# Side-chain recognition in a minibinder for YceD

The target is YceD, the large ribosomal RNA subunit accumulation protein of Nitrosomonas.

Target sequence: MSKQFIIDTLNFIRNAGVHRGKILPAELERLRTFLSDHSGKIAYSINGIFDEKGRSTLKITINGVIALCCQRCLGKLEHDLNIKTDLLIAKNEDELAYYDEDSSVDAILASHEMDALILIEDEIILSLPIAPRHREDECSIGNVANNVPESTKLMEQHSLESLKNKFTKA

Starting design: PSKEEILEYLAKGDGQHIFKAGSISIFVQAERDEDGNLWARTVTRDQKKQRLVSVEPWIRVSEEELEKIIDEAMEIVN

Backbone model:
């Protein structure tokens, strides 16, 4: 059972907070637009730490499986999630500007009301590949026989109004 | 990092650069497909809402087109 969890970011980090949860893909409204179906499961953790430079950090880990659409056959593709990322929490605008100079880090301002599920959903969306595909011979024979490969079809829900590719069906 | 350094990094097709200004973060992501073609997209996070508000489609780009995307992101955050 997943529930909304609100993080007071700096307090969470100061207390070495740990939050873990499990999510079904159907519960993530924005992620669902990328999915072929709602099967799979997602487990995550958010840990408040200070990194090796002493910076306030949310360490985010996401593991699980979701169903993407294979860009070759348009069939279901089980996509493994294995995301580990650090999000720096700047205490004020000056610290955020300082972190902005380092392009290798992701940073946001501290918040008393950060929604953990939105954060997790965003990290998954940011991780999605350009053109997920089955391995060369793993496509369903029926689906492959009906399709010409179209390497950008995973984005159909975000660009339905511009989907000229559907008019060029194999 | 300079624009040229950002372009060189993204053109390898295995990363992202985050353009940040207080209220907004712009992720320019680049990836090379299995044929070696370069693809890029732009993703925007609104810092006040603390969520992604725009996920543009991946497009195939030349290095010149990637540079234009970088220029546009720099213009928005500067």
């Amino acid at each position: 059972m997943s529930k909304q969890f609100i993080i007071d970011t700096l307090n969470f980090i100061r207390n070495a907070g740990v939050h873990r949860g499990k999510i079904l893909p159907a519960e993530l409204e924005r992620l669902r637009t990328f999915l072929s179906d709602h099967s799979g499961k997602i487990a995550y953790s958010i840990n408040g730490i200070f990194d090796e430079k002493g910076r306030s950090t949310l360490k985010i880990t996401i593991n699980g499986v979701i169903a993407l659409c294979c860009q070759r056959c348009l069939g279901k593709l089980e996509h493994d999630l294995n995301i580990k990322t650090d999000l720096l929490i700047a205490k004020n605008e000056d610290e955020l500007a300082y972190y902005d100079e380092d392009s290798s880090v992701d940073a946001i301002l501290a918040s008393h009301e950060m929604d953990a599920l939105i954060l997790i959903e965003d990290e998954i969306i940011l991780s999605l590949p350009i053109a997920p595909r089955h391995r060369e011979d793993e496509c369903s024979i029926g689906n492959v026989a009906n399709n010409v490969p179209e390497s950008t079809k995973l984005m159909e829900q975000h660009s339905l109004e511009s989907l000229k590719n559907k008019f060029t069906k194999a | 990092p300079s624009k040229e350094e950002i372009l060189e990094y993204l053109a390898k097709g295995d990363g992202q650069h985050i353009f940040k200004a207080g209220s907004i973060s712009i992720f320019v992501q680049a990836e090379r497909d299995e044929d070696g073609n370069l693809w890029a997209r732009t993703v925007t996070r609104d810092q006040k809402k603390q969520r992604l508000v725009s996920v543009e489609p991946w497009i195939r780009v030349s290095e010149e087109e990637l540079e234009k995307i970088i220029d546009e992101a720099m213009e928005i955050v500067n």

The 78-residue binder presents four strands to YceD. Its F27, V43, L52 and V55 meet a target helix at I125 and L126, while its E31, W39 and W58 gather around I130 in a target loop. All structures and binding effects described here come from computation, not experiment.

Each candidate mutates the parent, the best binder so far, which stays unchanged unless outranked.

## 1. E31→V and L52→E

Binder E31, on strand 2, rests against target I130. L52, on strand 4, contacts target D122 and I125, and its backbone hydrogen-bonds to target R30 and D122. This candidate probably binds far more loosely than the parent. No reliable complex emerges, perhaps partly because glutamate brings negative charge beside D122.

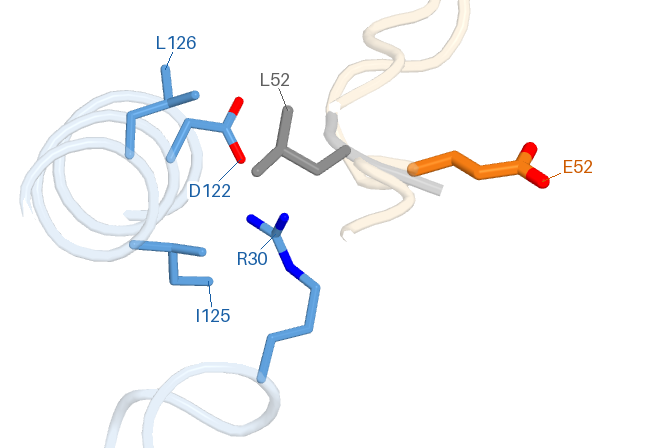
L52→E near target R30, D122 and I125, with the old side chain gray, the new orange and target residues blue. The close-ups each come from a single predicted structure, whose polar contacts are dashed; the text counts only contacts that most of the models share.

## 2. A21→G and E56→H

Binder A21, on strand 1, grazes target D100; loop residue E56 has no lasting partner. The pair appears beneficial to predicted binding, and both mutations carry forward. G21 makes no stable contact, while H56 meets target H158, S159 and L163 and hydrogen-bonds to the H158 backbone. That foothold may help, though glycine's contribution cannot be separated.

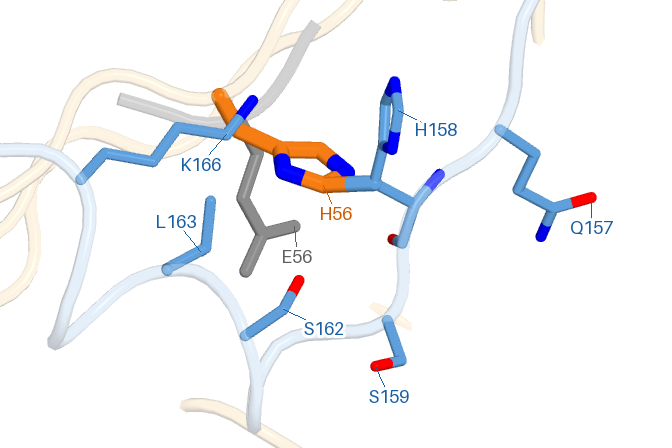
E56→H near target H158, S159 and L163.

## 3. K20→E and R51→N

K20, on strand 1, touches target D100 and hydrogen-bonds to the target backbone at Y99 and V105. R51, on strand 4, lies near the like-charged target R30. If both mutations are introduced, binding is expected to weaken greatly. N51 only brushes the target, and E20 loses both hydrogen bonds and approaches target D106. This acidic patch plausibly prefers a positive donor.

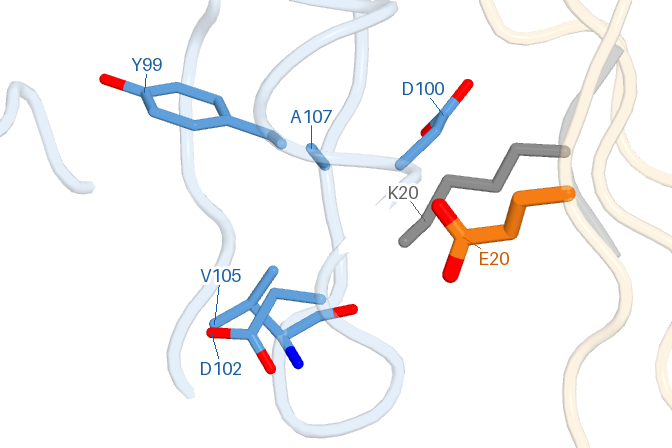
K20→E near target Y99, D100 and V105.

## 4. E31→Q and L52→R

In this parent, E31 hydrogen-bonds to the backbone of target I130, and L52 covers target D122 and I125. For this candidate, predicted affinity declines steeply. The binder shifts, Q31 disengages and R52 merely skims target I108 and D122. A complementary charge seems a poor substitute for leucine's fit.

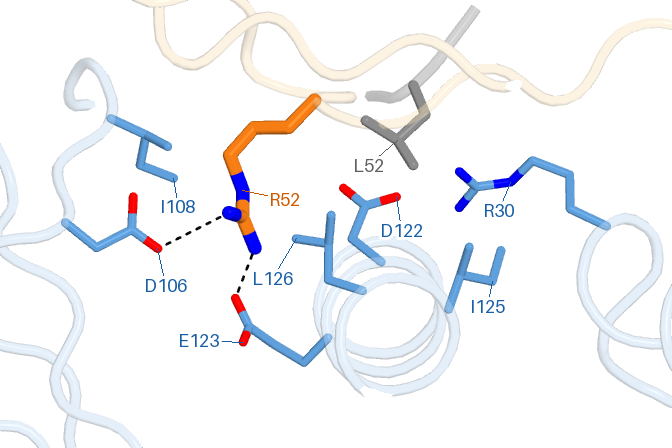
L52→R near target I108, D122 and I125.

## 5. Q47→Y and W58→L

Both positions lie in binder loops: Q47 brushes target L96 and A107 through L109, and W58 leans on target I130. Much looser binding is predicted. Y47 settles against L96, A107 and I108, and L58 still reaches I130, but the binder moves and its R41 and H56 lose hydrogen bonds. Those losses may outweigh the added packing.

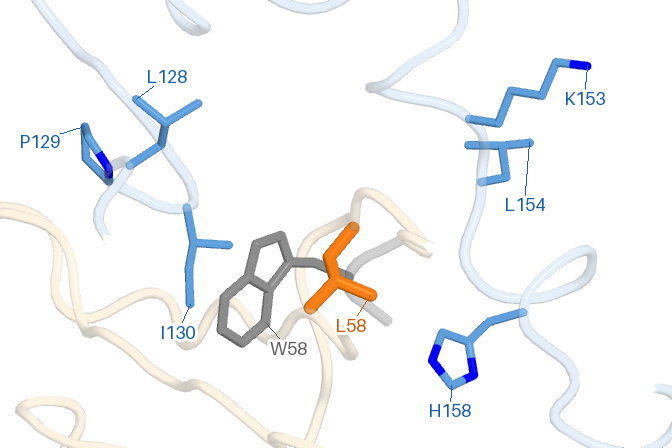
W58→L near target L128, P129 and I130.

## 6. L52→I and V53→I

On strand 4, L52 sits against target D122 and I125, while V53 grazes target F167. The pair appears highly detrimental to modelled binding. I52 keeps the backbone bonds and adds target L126, but I53 finds no partner. The binder shifts and loses contacts at its T42 and H56, which may explain the cost.

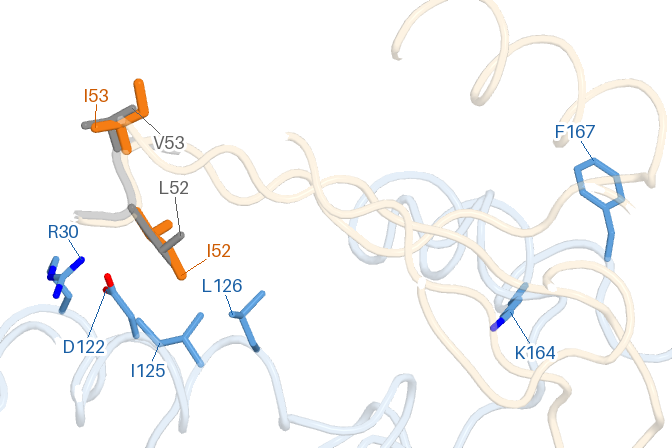
L52→I and V53→I near target D122, I125, L126 and F167.

## 7. E31→Y and L52→F

Binder E31 holds the target loop at I130, and L52 the target helix at D122 and I125. With both aromatics introduced, binding is expected to weaken sharply. The binder cannot be placed reliably. The rings may be too bulky, although no contacts establish this.

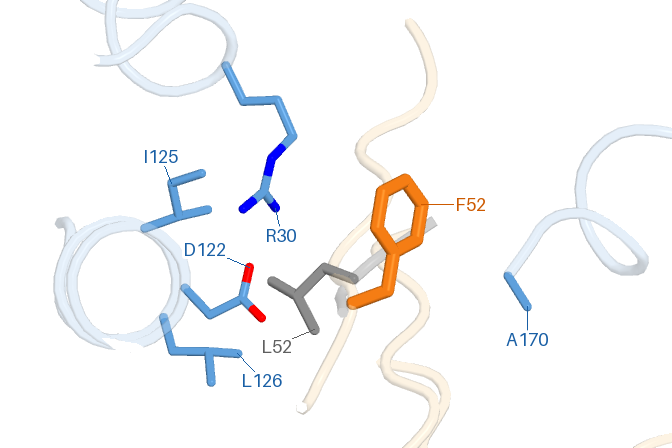
L52→F near target D122, I125 and L126.

## 8. I18→L and V55→M

I18, on strand 1, contacts target D106; V55, on strand 4, lightly meets target F34 and I125. Predicted affinity holds steady. Although the binder shifts, L18 retains D106 and M55 rests on I125, suggesting that these hydrophobic replacements do similar work.

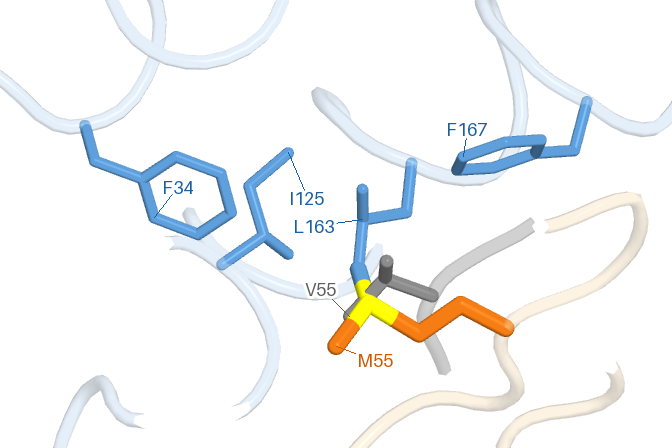
V55→M near target F34 and I125.

## 9. F27→L and T42→I

F27, on strand 2, lies against target D106 and L126, and T42, on strand 3, against target L160. The prediction is for far looser binding than the parent's. No dependable arrangement results. Losing the broad ring could matter, as could losing threonine's hydroxyl.

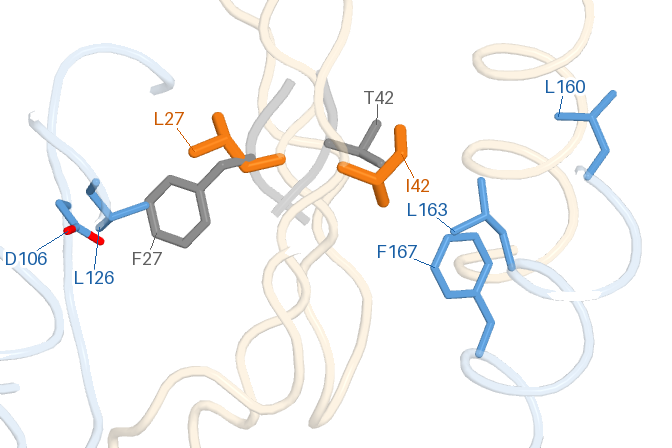
F27→L and T42→I near target D106, L126 and L160.

## 10. L52→I and H56→G

Binder L52 contacts target D122 and I125, and H56 contacts target H158, S159 and L163. The pair appears inconsequential for computed binding. I52 again preserves the backbone bonds and adds target L126, while G56 scarcely reaches H158. Isoleucine thus seems tolerable and histidine dispensable, casting suspicion on V53→I in candidate 6.

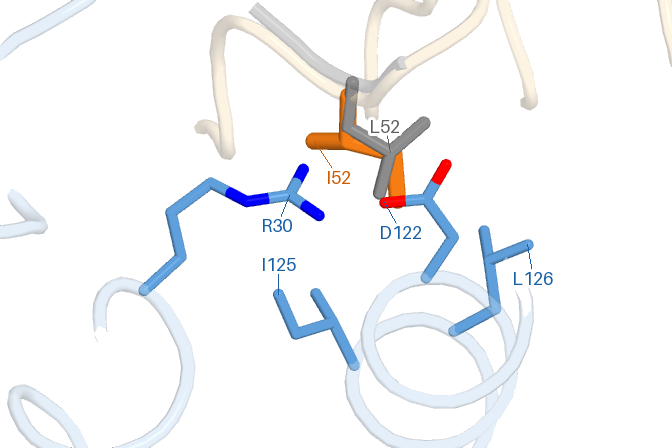
L52→I near target R30, D122, I125 and L126.

## 11. E31→K and L52→E

Binder E31 bonds to the target backbone at I130, and L52 adjoins target D122 and I125. If these charges are introduced, predicted binding weakens severely. The complex is too uncertain to read. Chemically, lysine cannot replace glutamate as a hydrogen-bond acceptor, and E52 may repel D122.

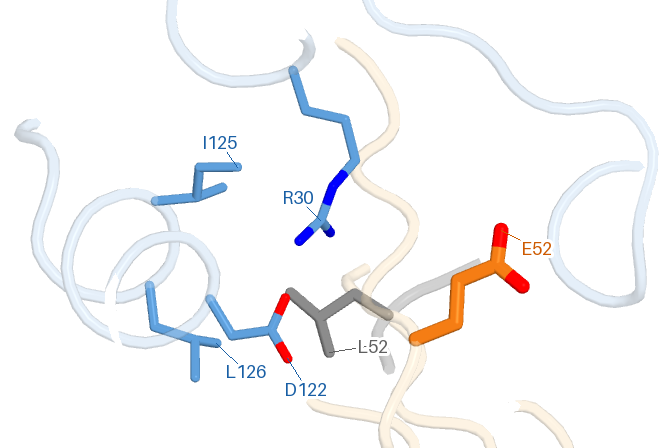
L52→E near target R30, D122 and I125.

## 12. V55→M and E72→L

Binder V55 skims target F34 and I125; E72, on helix 2, touches target L160. Computed affinity falls sharply. M55 meets I125 and L72 meets target K164 and F167, while binder H56 lets go of target H158. Since candidate 8 tolerates methionine, E72→L is the likelier cause.

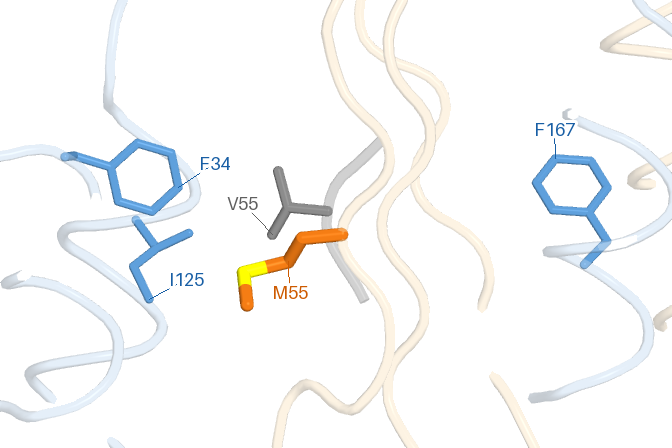
V55→M near target F34, I125 and F167.

## 13. L52→K and V53→M

Binder L52 occupies the surface at target D122 and I125, while V53 just reaches target F167. This candidate is predicted to bind much more loosely. The binder shifts, K52 disengages and M53 moves onto target D122 and L126. The neighbour apparently cannot replace the lost anchor.

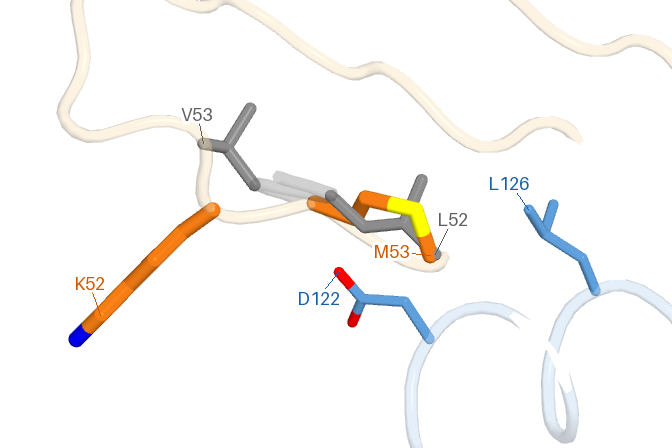
L52→K and V53→M near target D122 and L126, with the old binder overlaid on the new pose.

## 14. S23→G and V53→F

S23, in a binder loop, has no regular partner, and V53 has only glancing contact with target F167. The pair appears beneficial to modelled binding and joins the parent. G23 stays unengaged, while F53 lies against target L163 and K166. The binder resettles, pairing its R45 with target E123 and its Q47 with target D100, though L52 loses its bond to target R30. The ring plausibly covers more nonpolar surface; glycine may also ease the loop.

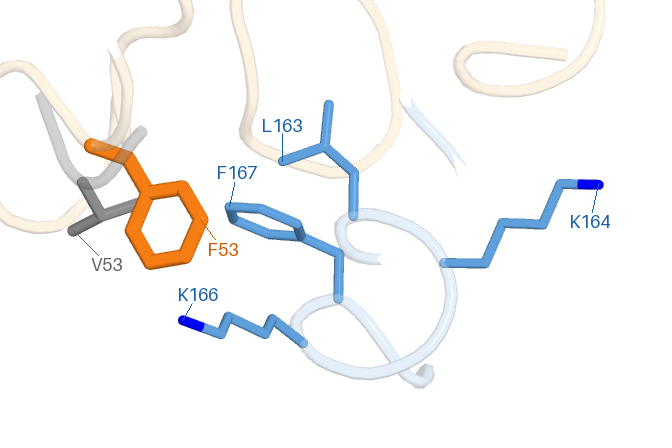
V53→F near target L163, K166 and F167.

## 15. R41→H and E65→V

R41, on strand 3, hydrogen-bonds to the backbone of target I125; E65, on helix 2, touches target M155. With both mutations, binding is expected to weaken greatly. Neither replacement keeps a stable contact. Histidine is probably too short to make arginine's bond, but either loss could contribute.

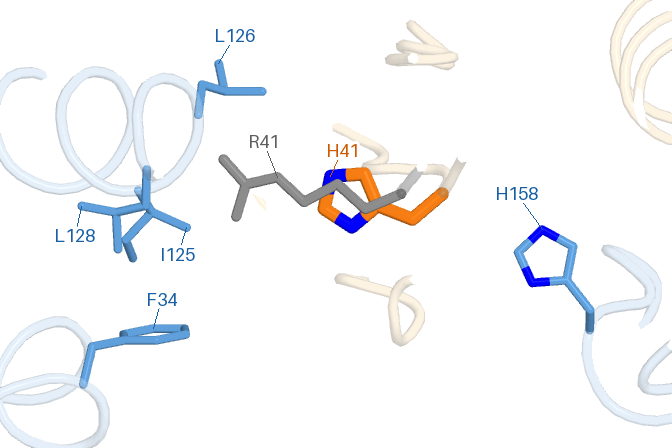
R41→H near target I125, L126 and L128.

## 16. T44→V and L52→A

T44, on strand 3, contacts target L163, and L52 now spans target D122, I125 and L126. Predicted affinity declines steeply. V44 keeps L163 and adds target F167, but A52 loses both packing and its backbone bond. A methyl group seems too small to seat this strand.

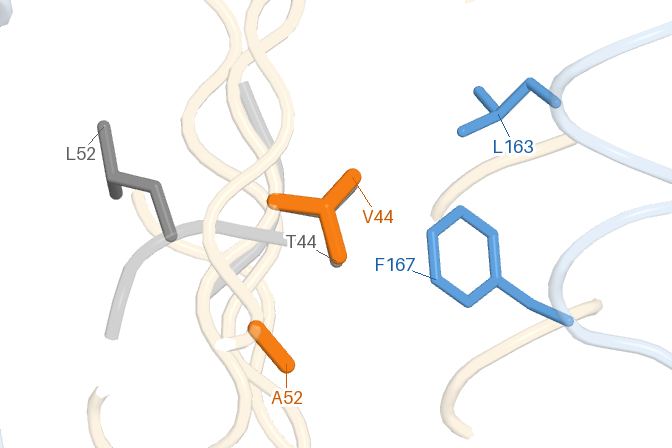
L52→A and T44→V with target L163 and F167, the old binder overlaid on the new pose.

## 17. F27→Y and H56→E

Binder F27 contacts target D106 and L126, while H56 now touches only target H158. Tighter binding is predicted, and this candidate becomes the parent. Y27 keeps the ring's contacts and adds a hydrogen bond to D106; the restored E56 has no lasting partner. The hydroxyl is a plausible source of the gain, though it is not tested alone.

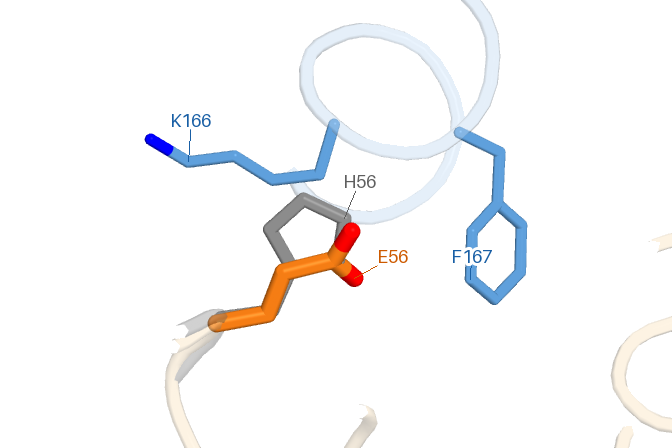
H56→E with target K166 and F167, the old binder overlaid on the new pose.

## 18. E31→F and L52→K

Binder E31 meets target P129 and I130, bonding to the latter's backbone, and L52 covers target D122, I125 and L126. The pair appears strongly detrimental to predicted binding. No trustworthy placement emerges, possibly because a hydrogen-bond acceptor and a hydrophobic anchor disappear together.

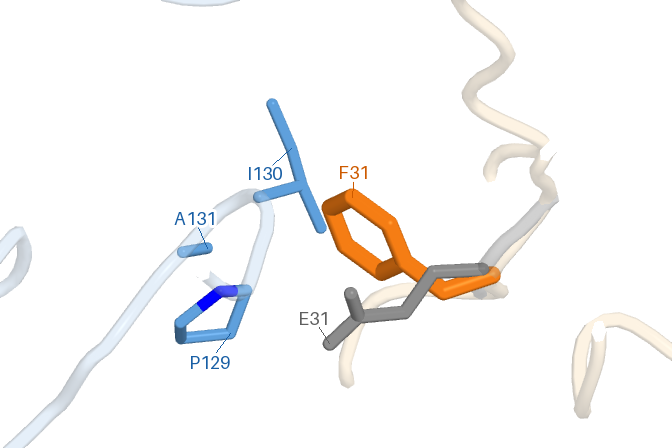
E31→F near target P129, I130 and A131, with the candidate overlaid on the parent's pose.

## What YceD asks of a binder

Candidate 17 is the best overall, predicted to bind far better than the start. It carries A21→G, S23→G, F27→Y and V53→F.

Final design: PSKEEILEYLAKGDGQHIFKGGGISIYVQAERDEDGNLWARTVTRDQKKQRLFSVEPWIRVSEEELEKIIDEAMEIVN

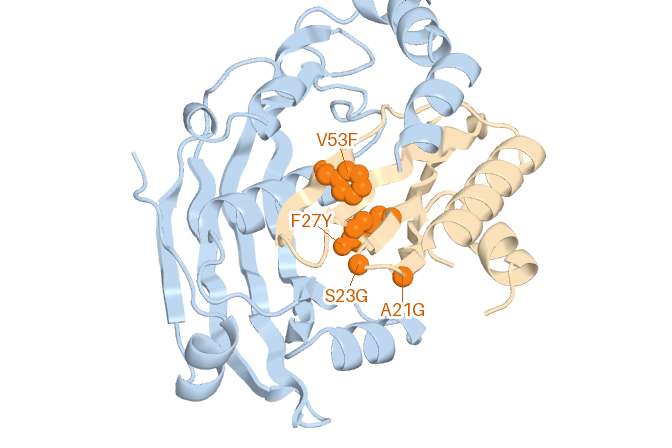
The final complex, with the target pale blue, the binder pale orange and side chains that differ from the start as orange spheres.

The predictions favor a branched aliphatic residue at binder position 52, leucine or possibly isoleucine, against target D122, I125 and L126. The best design adds aromatics: F53 against target L163 and K166, and Y27, which touches target L126 and hydrogen-bonds to target D106. Binder E31, W39 and W58 enclose target I130, while the long donors K20 and R41 reach the target backbone. Positions 18, 55 and 56 seem more permissive.

The same predictions argue against charge, alanine or an aromatic ring at binder position 52, an acid at 20, and smaller side chains at 27, 41 or 58. These preferences are inferred from paired mutations, and E31 never changes without L52. Throughout, new packing seems a poor trade when it displaces several established contacts.